The nanobody covered a largely helical patch of a CdiI immunity protein domain-containing protein. Two stretches of helix and a short loop made up this surface, with leucines lying between an acidic edge and a prominent arginine. The structures and their effects on binding were all computed, and none was tested experimentally.

Target sequence: MEKINISELDDLVKIYFGQDHDLIVNGIEIEPKIEAYIAASHKGQKHALIADIELFLEECDDLEKDFDARYEYDFGPELWGTTAGAFLSLVREKVSKALQDEDH

Starting nanobody: QVQLVESGGGLVQTGDSLRLSCAASGRTSRIGLMGWFRQAPGKERELVAAISWKSGTTYYADFAKGRFTISRDNAKNMLYLRMSSLKPEDTAVYYCAADRLDTITPNAGLWNYWGQGTQVTVSS

Predicted starting complex, target first:
């Protein structure tokens, strides 16, 4: 679990939802921070993020516990009013939509 | 790691009812969401109905509301779609699908697991 390479997901979480998240996008709302990632990333990063999410989901035993264990000093989804599952679903949906729009 | 097998499709007449079944096997403890998609000739796959595997929360596409019922049997790892008042427009290949995340999405490309599909043909 800890040895898998999911650096794009790590970067999303640690930069946009970590201790300095407010400097990236003011506030505590999840969607604006995802939109900031989308605006700042190129197509290759977006593809890597989707692949990283799918790899994390494939390798985890207990999604909520494994997510919390990996990011416990960065991002606690419950403190933001969500769960790891809901968070990852939202990221996956928004980034996939952005990729589709970029292909048109 | 998850295999899905649909059954119950066939040729029926307008106004008939039909029940589709989907048996899930493999690493089914990780399933968060199951649902049914359909694909008519020349069209994209579209979400028909979905159910959160743990909470039982359901979603129905507008065309399915009032006519179709999704249900589950978690103990048997079975998903069902009861279709009533069938119309020729319901003619399609129906696919069982599953995802590890439990948030409902109409985006077929995000669902992890797919069955082979079962044909439903509704004659006038």
């Amino acid at each position: 679990m800890e040895k898998i390479n999911i650096s794009e997901l790590d970067d999303l979480v640690k930069i946009y939802f970590g201790q300095d998240h407010d400097l990236i996008v003011n506030g505590i709302e999840i969607e604006p921070k995802i939109e900031a990632y989308i605006a700042a990333s190129h197509k290759g990063q977006k593809h890597a993020l989707i692949a990283d999410i799918e790899l994390f989901l494939e390798e985890c035993d207990d999604l909520e516990k494994d997510f919390d264990a990996r990011y416990e000093y960065d991002f606690g989804p419950e403190l933001w009013g969500t769960t790891a599952g809901a968070f990852l679903s939202l990221v996956r949906e928004k980034v996939s939509k952005a990729l589709q729009d970029e292909d048109h | 790691q998850v295999q899905l097998v649909e059954s119950g499709g066939g040729l029926v007449q307008t106004g008939d009812s039909l029940r589709l079944s989907c048996a899930a096997s493999g690493r089914t403890s990780r399933i968060g969401l199951m649902g049914w998609f359909r694909q008519a000739p020349g069209k994209e796959r579209e979400l028909v109905a979905a159910i959160s595997w743990k909470s039982g929360t359901t979603y129905y596409a507008d065309f399915a509301k009032g006519r179709f019922t999704i249900s589950r049997d978690n103990a048997k790892n079975m998903l069902y779609l009861r279709m009533s008042s069938l119309k020729p427009e319901d003619t399609a290949v129906y696919y069982c699908a599953a995802d590890r995340l439990d948030t409902i999405t109409p985006n077929a490309g995000l669902w992890n697991y797919w069955g082979q599909g079962t044909q439903v043909t509704v004659s006038s």

Numbering runs sequentially along each chain, not by an antibody scheme. The target's Glu54, Leu57 and Glu58 lay on one helix, Cys60 and Asp61 in the following loop, and Gly85 through Gln100 along the other helix. The binder met them mainly through CDR3, with Arg30 of CDR1 reaching the loop. Each mutant was compared with the working design, the best up to that point.

## Mutant 1: positions 27, 105 and 113

Introduced together, Arg27His, Thr105Ser and Tyr113Asn were predicted to be neutral for binding. Arg27 in CDR1 and Tyr113 in CDR3 had only grazed the target's acidic edge, while Thr105 in CDR3 had hydrogen-bonded to its Glu93. The mutant could not be placed reliably, so the tie said little about the new side chains. The starting nanobody remained the working design.

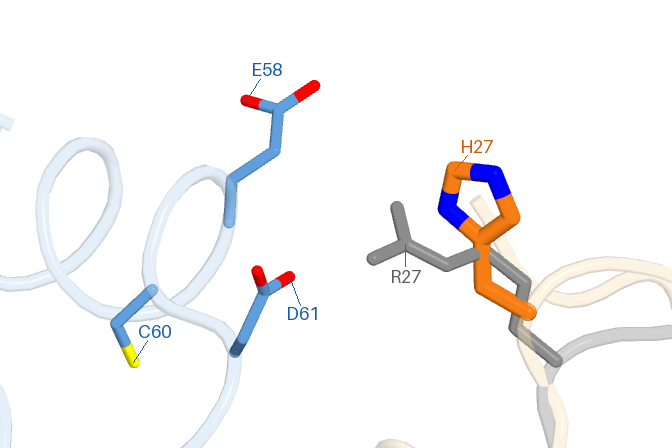
Arg27His near the target's Glu58, Cys60 and Asp61, with the old side chain gray, the new one orange and target residues blue. The close-ups each come from a single predicted structure, whose polar contacts are dashed; the text follows the consensus of the predictions, so the two can differ.

## Mutant 2: positions 100, 101 and 112

According to the prediction, the CDR3 mutant Arg100Lys, Leu101Glu and Asn112Ser bound worse than the working design. Arg100 had formed a salt bridge with the target's Glu58, and Asn112 a hydrogen bond with its Glu54. Leu101 had nestled against the target's Leu57, Gly85, Leu88, Ser89 and Arg92. No dependable pose emerged, but a carboxylate in that largely nonpolar site was a plausible liability.

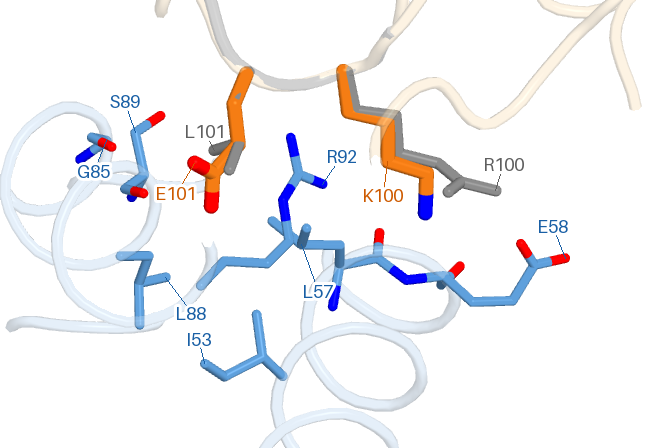
Leu101Glu and Arg100Lys laid onto the earlier pose, near the target's Leu57, Glu58, Leu88 and Arg92.

## Mutant 3: positions 27, 99 and 100

After Arg27Lys, Asp99Asn and Arg100Val, the binder showed a loss in computed affinity. Position 27 stayed basic, but both CDR3 replacements removed a charge: Asp99 had paired with the target's Arg92, and Arg100 with its Glu58. Neither asparagine nor valine can form a salt bridge, though with the pose unresolved and the replacements combined, no single cause could be assigned.

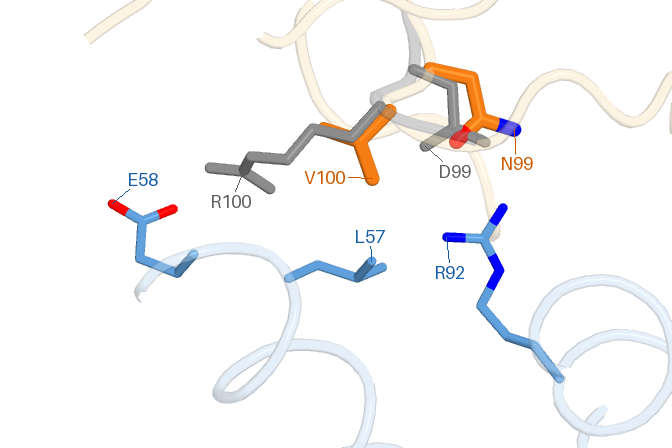
Arg100Val and Asp99Asn on the earlier pose, beside the target's Leu57, Glu58 and Arg92.

## Mutant 4: positions 99, 101 and 110

Asp99Tyr with Leu101Tyr and Leu110Tyr was likely a setback. All of these CDR3 residues had touched the target's Arg92, Asp99 through its charge, the leucines by packing, and Leu110 also through a backbone hydrogen bond. The new arrangement was uncertain. Bulky rings may have crowded the arginine while depriving it of its acidic partner.

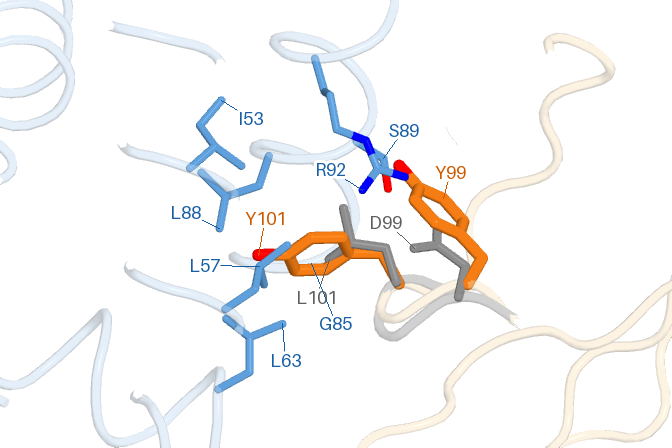
Leu101Tyr and Asp99Tyr superposed on the earlier pose, with the target's Leu57, Leu88 and Arg92.

## Mutant 5: positions 30, 100 and 113

With Arg30Tyr, Arg100Gln and Tyr113Lys, predicted engagement of the target fell. Arg30 had salt-bridged to the target's Asp61 and hydrogen-bonded to the loop backbone at Cys60 and Asp61. Both arginines facing the acidic edge were now gone, and a lysine at peripheral position 113 apparently did not compensate. The model offered no trustworthy contacts to check this against.

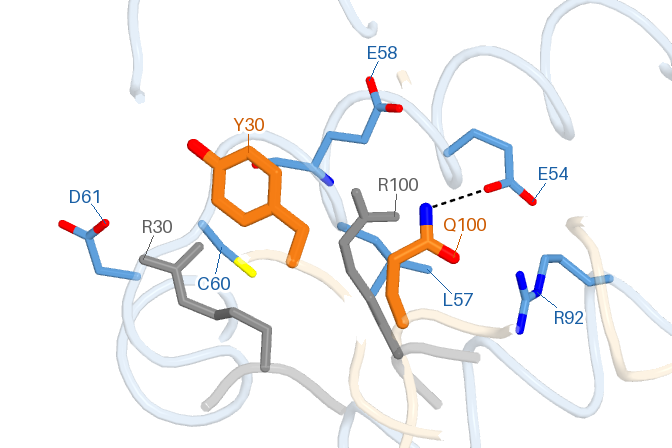
Arg100Gln and Arg30Tyr with the target's Glu58, Cys60 and Asp61.

## Mutant 6: position 105

Introduced alone, Thr105Ser was a predicted setback. Serine keeps the hydroxyl suited to bonding with the target's Glu93 but lacks threonine's methyl group, which may have helped orient it. The pose was doubtful, and mutant 1 had carried the same replacement without a net loss, so the preference for threonine seemed to depend on context.

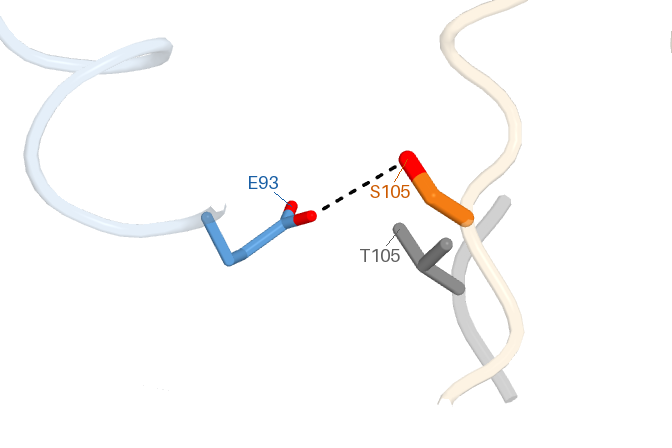
Thr105Ser beside the target's Glu93.

## Mutant 7: positions 100, 101 and 113

The mutant combining Arg100Lys, Leu101Ile and Tyr113Phe was predicted to bind less well than the working design. Each replacement was conservative, yet no convincing pose survived. Isoleucine branches closer to the backbone than leucine and may have fitted poorly against the target's Leu57 and Leu88. The lysine facing its Glu58, or the lost tyrosine hydroxyl, could also have contributed.

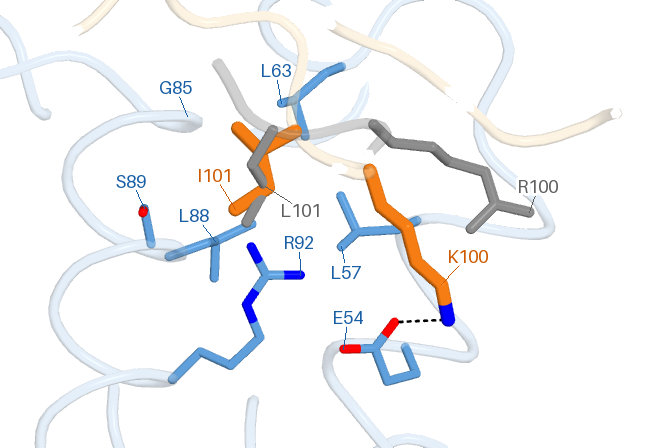
Leu101Ile and Arg100Lys near the target's Glu54, Leu57, Leu88 and Arg92.

## Mutant 8: position 110

After Leu110Asp, modelled affinity dropped. The leucine had lain against the target's Arg92 and Glu93, whose side chains have nonpolar stems beneath their charged tips. Aspartate offers little surface for such packing and could repel Glu93. That reading remained an inference, since the mutant's position was poorly defined.

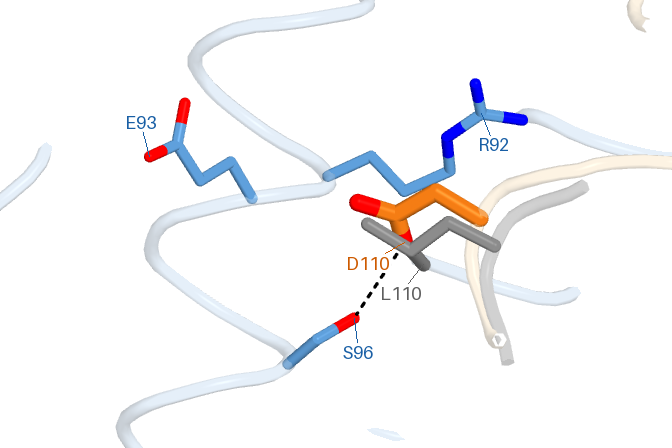
Leu110Asp with the target's Arg92, Glu93 and Ser96.

## Mutant 9: positions 99, 101 and 105

The combination of Asp99Tyr, Leu101Val and Thr105Asn was likely a step backward. It removed the charge paired with the target's Arg92, shortened the side chain reaching its Leu57 and Leu88, and altered the hydrogen-bond partner of its Glu93. Any of these could have mattered, and there was no reliable pose to separate them.

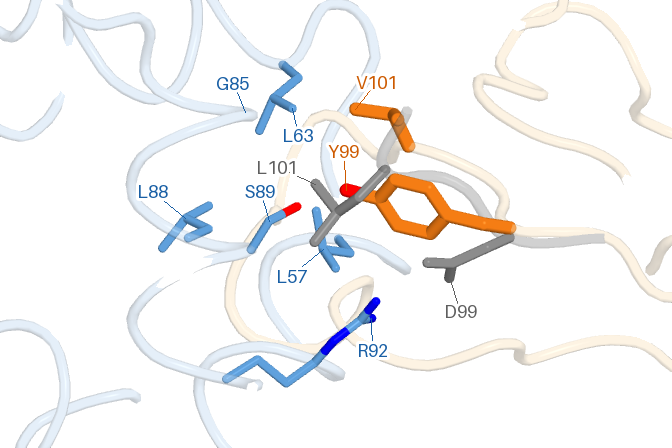
Leu101Val and Asp99Tyr set on the earlier pose, near the target's Leu57, Leu88 and Arg92.

## Mutant 10: position 100

Arg100Glu reduced the computed engagement of the target. The arginine had packed on the target's Leu57 and Glu58 and paired with the latter's charge. Although the mutant's placement was uncertain, setting one carboxylate beside another probably turned attraction into repulsion. The starting nanobody was still the working design.

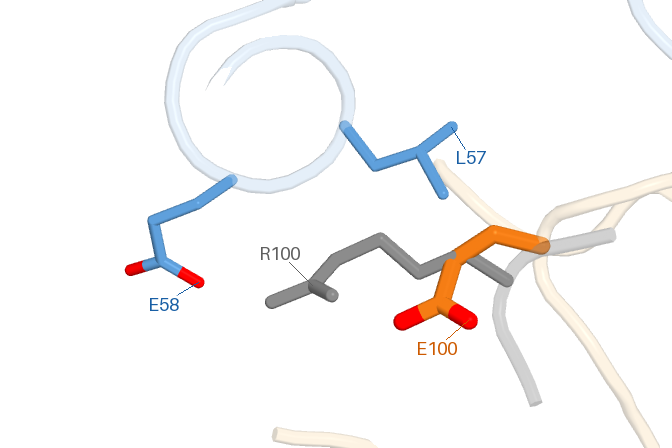
Arg100Glu next to the target's Leu57 and Glu58.

## Mutant 11: positions 102, 106 and 109

Introduced into CDR3, Asp102Pro, Pro106Gly and Gly109Asn were a predicted improvement. None of the original residues had held a steady contact. Pro102 now packed on the target's Gly85, where the absence of a side chain lets a ring approach the helix closely. Gly106 and Asn109 made no lasting contact but may have reshaped the loop, so proline could not take sole credit. This mutant became the working design.

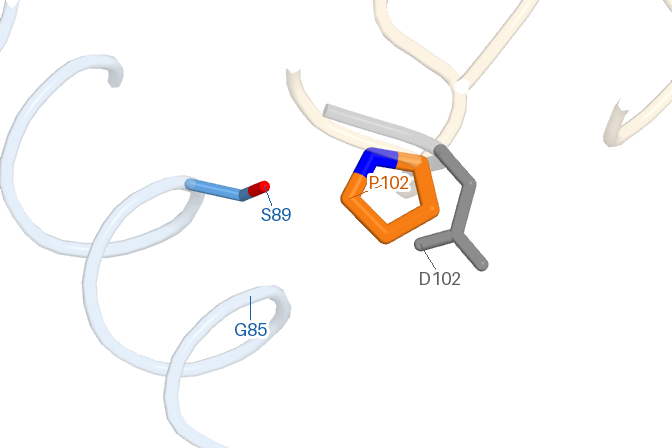
Asp102Pro by the target's Gly85 and Ser89.

## Mutant 12: positions 27, 99 and 110

According to the prediction, the Arg27Ser, Asp99Arg and Leu110Arg mutant bound far worse than the working design. Arg27 had merely brushed the target's Glu58, but Asp99 and Leu110 had both held its Arg92. Surrounding that arginine with further positive charge probably caused repulsion on top of losing the salt bridge. No credible pose was found, and the replacements were discarded.

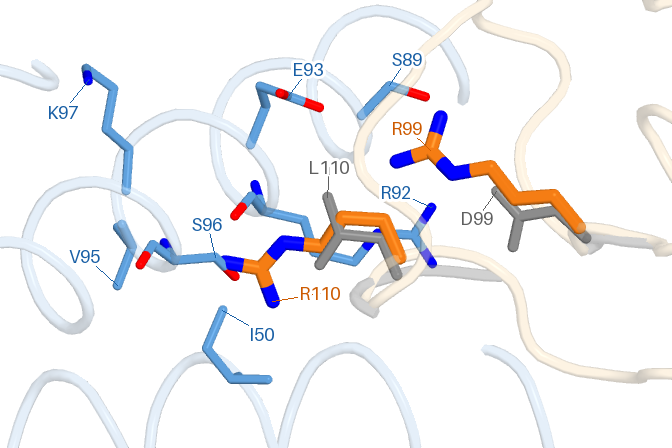
Leu110Arg and Asp99Arg overlaid on the earlier pose, around the target's Arg92, Glu93 and Ser96.

## Mutant 13: position 112

After Asn112His, the binder showed a loss in predicted affinity. Asparagine had hydrogen-bonded to the target's Glu54, whereas histidine made only glancing contact with it. An imidazole can donate such a bond, but in these surroundings it apparently was not positioned to do so. The working design kept Asn112.

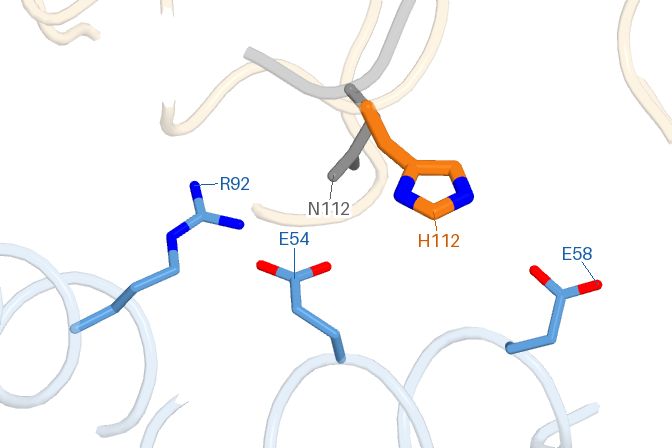
Asn112His near the target's Glu54, Glu58 and Arg92.

## Mutant 14: position 103

Thr103Gly was likely an improvement. In the working design, this CDR3 threonine had packed on the target's Ser89 and hydrogen-bonded to it. Glycine made a hydrogen bond to Ser89 through its backbone, and the binder's Leu110 gained packing on the target's Ser96. Removing the side chain may have let the loop settle closer along the helix. Gly103 was carried forward.

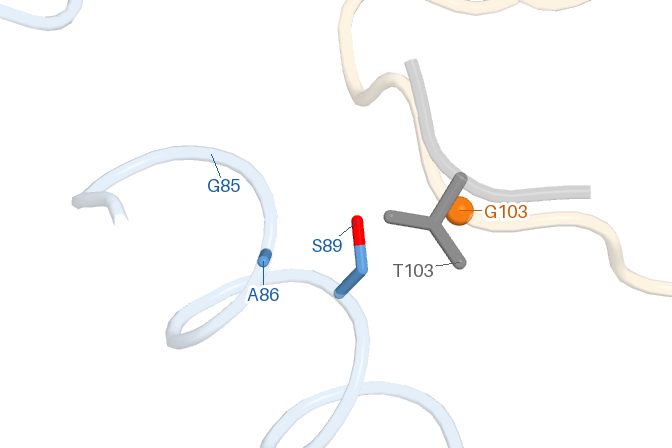
Thr103Gly with the target's Gly85, Ala86 and Ser89.

## Mutant 15: positions 52, 100 and 112

With Ser52Asn, Arg100Leu and Asn112His, predicted engagement of the target improved. Arg100 had by then been salt-bridging to the target's Glu54 and Glu58; leucine gave up those bridges but kept the packing on its Leu57. His112 now hydrogen-bonded to Glu54 and packed on it. The binder's Arg30 lost its salt bridge with the target's Asp61, but gained packing there and a hydrogen bond to the Leu57 backbone. Position 52, in CDR2, had no steady contact before or after.

Histidine alone had been unfavorable in mutant 13, so its surroundings evidently mattered. Perhaps removing Arg100 freed access to Glu54, though Gly103 and Asn52 were also new since then. All three replacements entered the working design.

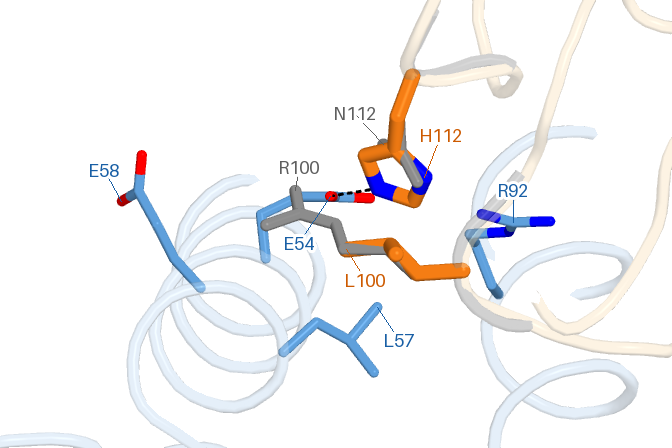
Arg100Leu and Asn112His beside the target's Glu54, Leu57 and Glu58.

## Mutant 16: position 107

Introduced into this binder, Asn107Ile was predicted to be neutral. The CDR3 asparagine had skimmed the target's Ser96 and Gln100, and isoleucine extended that light touch to its Glu93 and Lys97. This polar rim seemed to offer little for a hydrophobic side chain to bury, and Asn107 stayed.

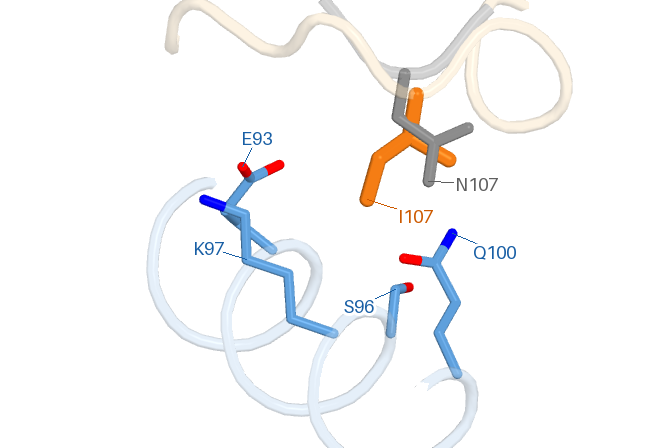
Asn107Ile near the target's Glu93, Ser96, Lys97 and Gln100.

## Mutant 17: positions 101, 102 and 110

The Leu101Ile, Pro102Phe and Leu110Gly mutant was predicted to bind far more weakly than the working design. It reshaped the side chain against the target's Leu57 and Leu88, put a large aromatic ring opposite its Gly85, and removed the side chain lying on its Arg92 and Ser96. The pose became unreliable, plausibly because so much of the packing was disturbed at once.

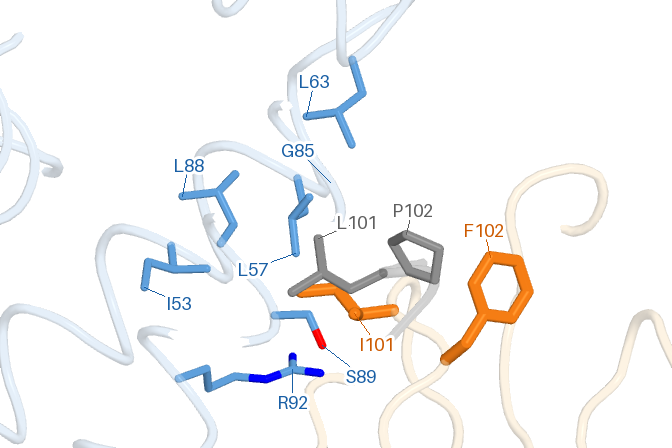
Leu101Ile and Pro102Phe with the target's Leu57, Gly85, Leu88 and Arg92.

## Mutant 18: position 54

After Lys54Ser in the binder's CDR2, computed affinity was about level with the working design. Neither side chain held a steady contact with the target, which probably explained why losing the charge mattered so little. The lysine was retained.

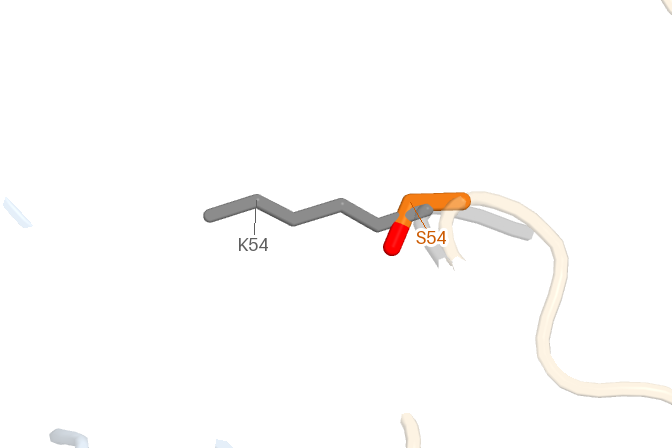
Lys54Ser in the binder, with no target residue close enough to be drawn.

## What the target asked of a binder

The best design overall was mutant 15, carrying Ser52Asn, Arg100Leu, Asp102Pro, Thr103Gly, Pro106Gly, Gly109Asn and Asn112His. It was predicted to bind far better than the starting nanobody, with moderate confidence in the modelled interface.

Final sequence: QVQLVESGGGLVQTGDSLRLSCAASGRTSRIGLMGWFRQAPGKERELVAAINWKSGTTYYADFAKGRFTISRDNAKNMLYLRMSSLKPEDTAVYYCAADLLPGITGNANLWHYWGQGTQVTVSS

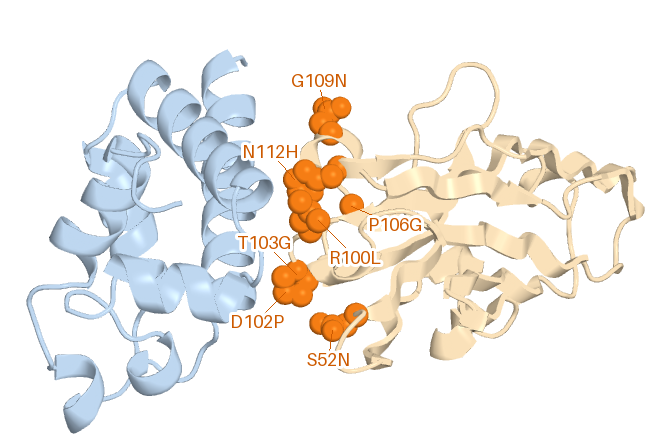
The whole final complex, with the target pale blue, the binder pale orange and side chains that differ from the start as orange spheres.

The predictions favored a CDR3 lying close along the helices. Leu101 packed against the target's Leu57, Leu88, Ser89 and Arg92, and every mutant that altered it fared worse, though it was never replaced alone. The target's Arg92 was best served by an acid at binder position 99 and a leucine at 110, whose backbone also bonded to it. Compact residues suited the neighboring helix surface, with Pro102 over the target's Gly85 and Gly103 at its Ser89, while Thr105 supplied a hydrogen bond to its Glu93.

On the acidic side, the best model relied on packing and hydrogen bonds: Arg30 reached the target's backbone at Leu57 and Cys60, Leu100 covered its Leu57, and His112 engaged its Glu54. The last two were favored only as part of a combination. The predictions argued against acids at binder positions 100 and 110 and, less directly, against positive charge or bulky rings around the target's Arg92. The replacements tried at binder positions 54 and 107 offered no computed gain.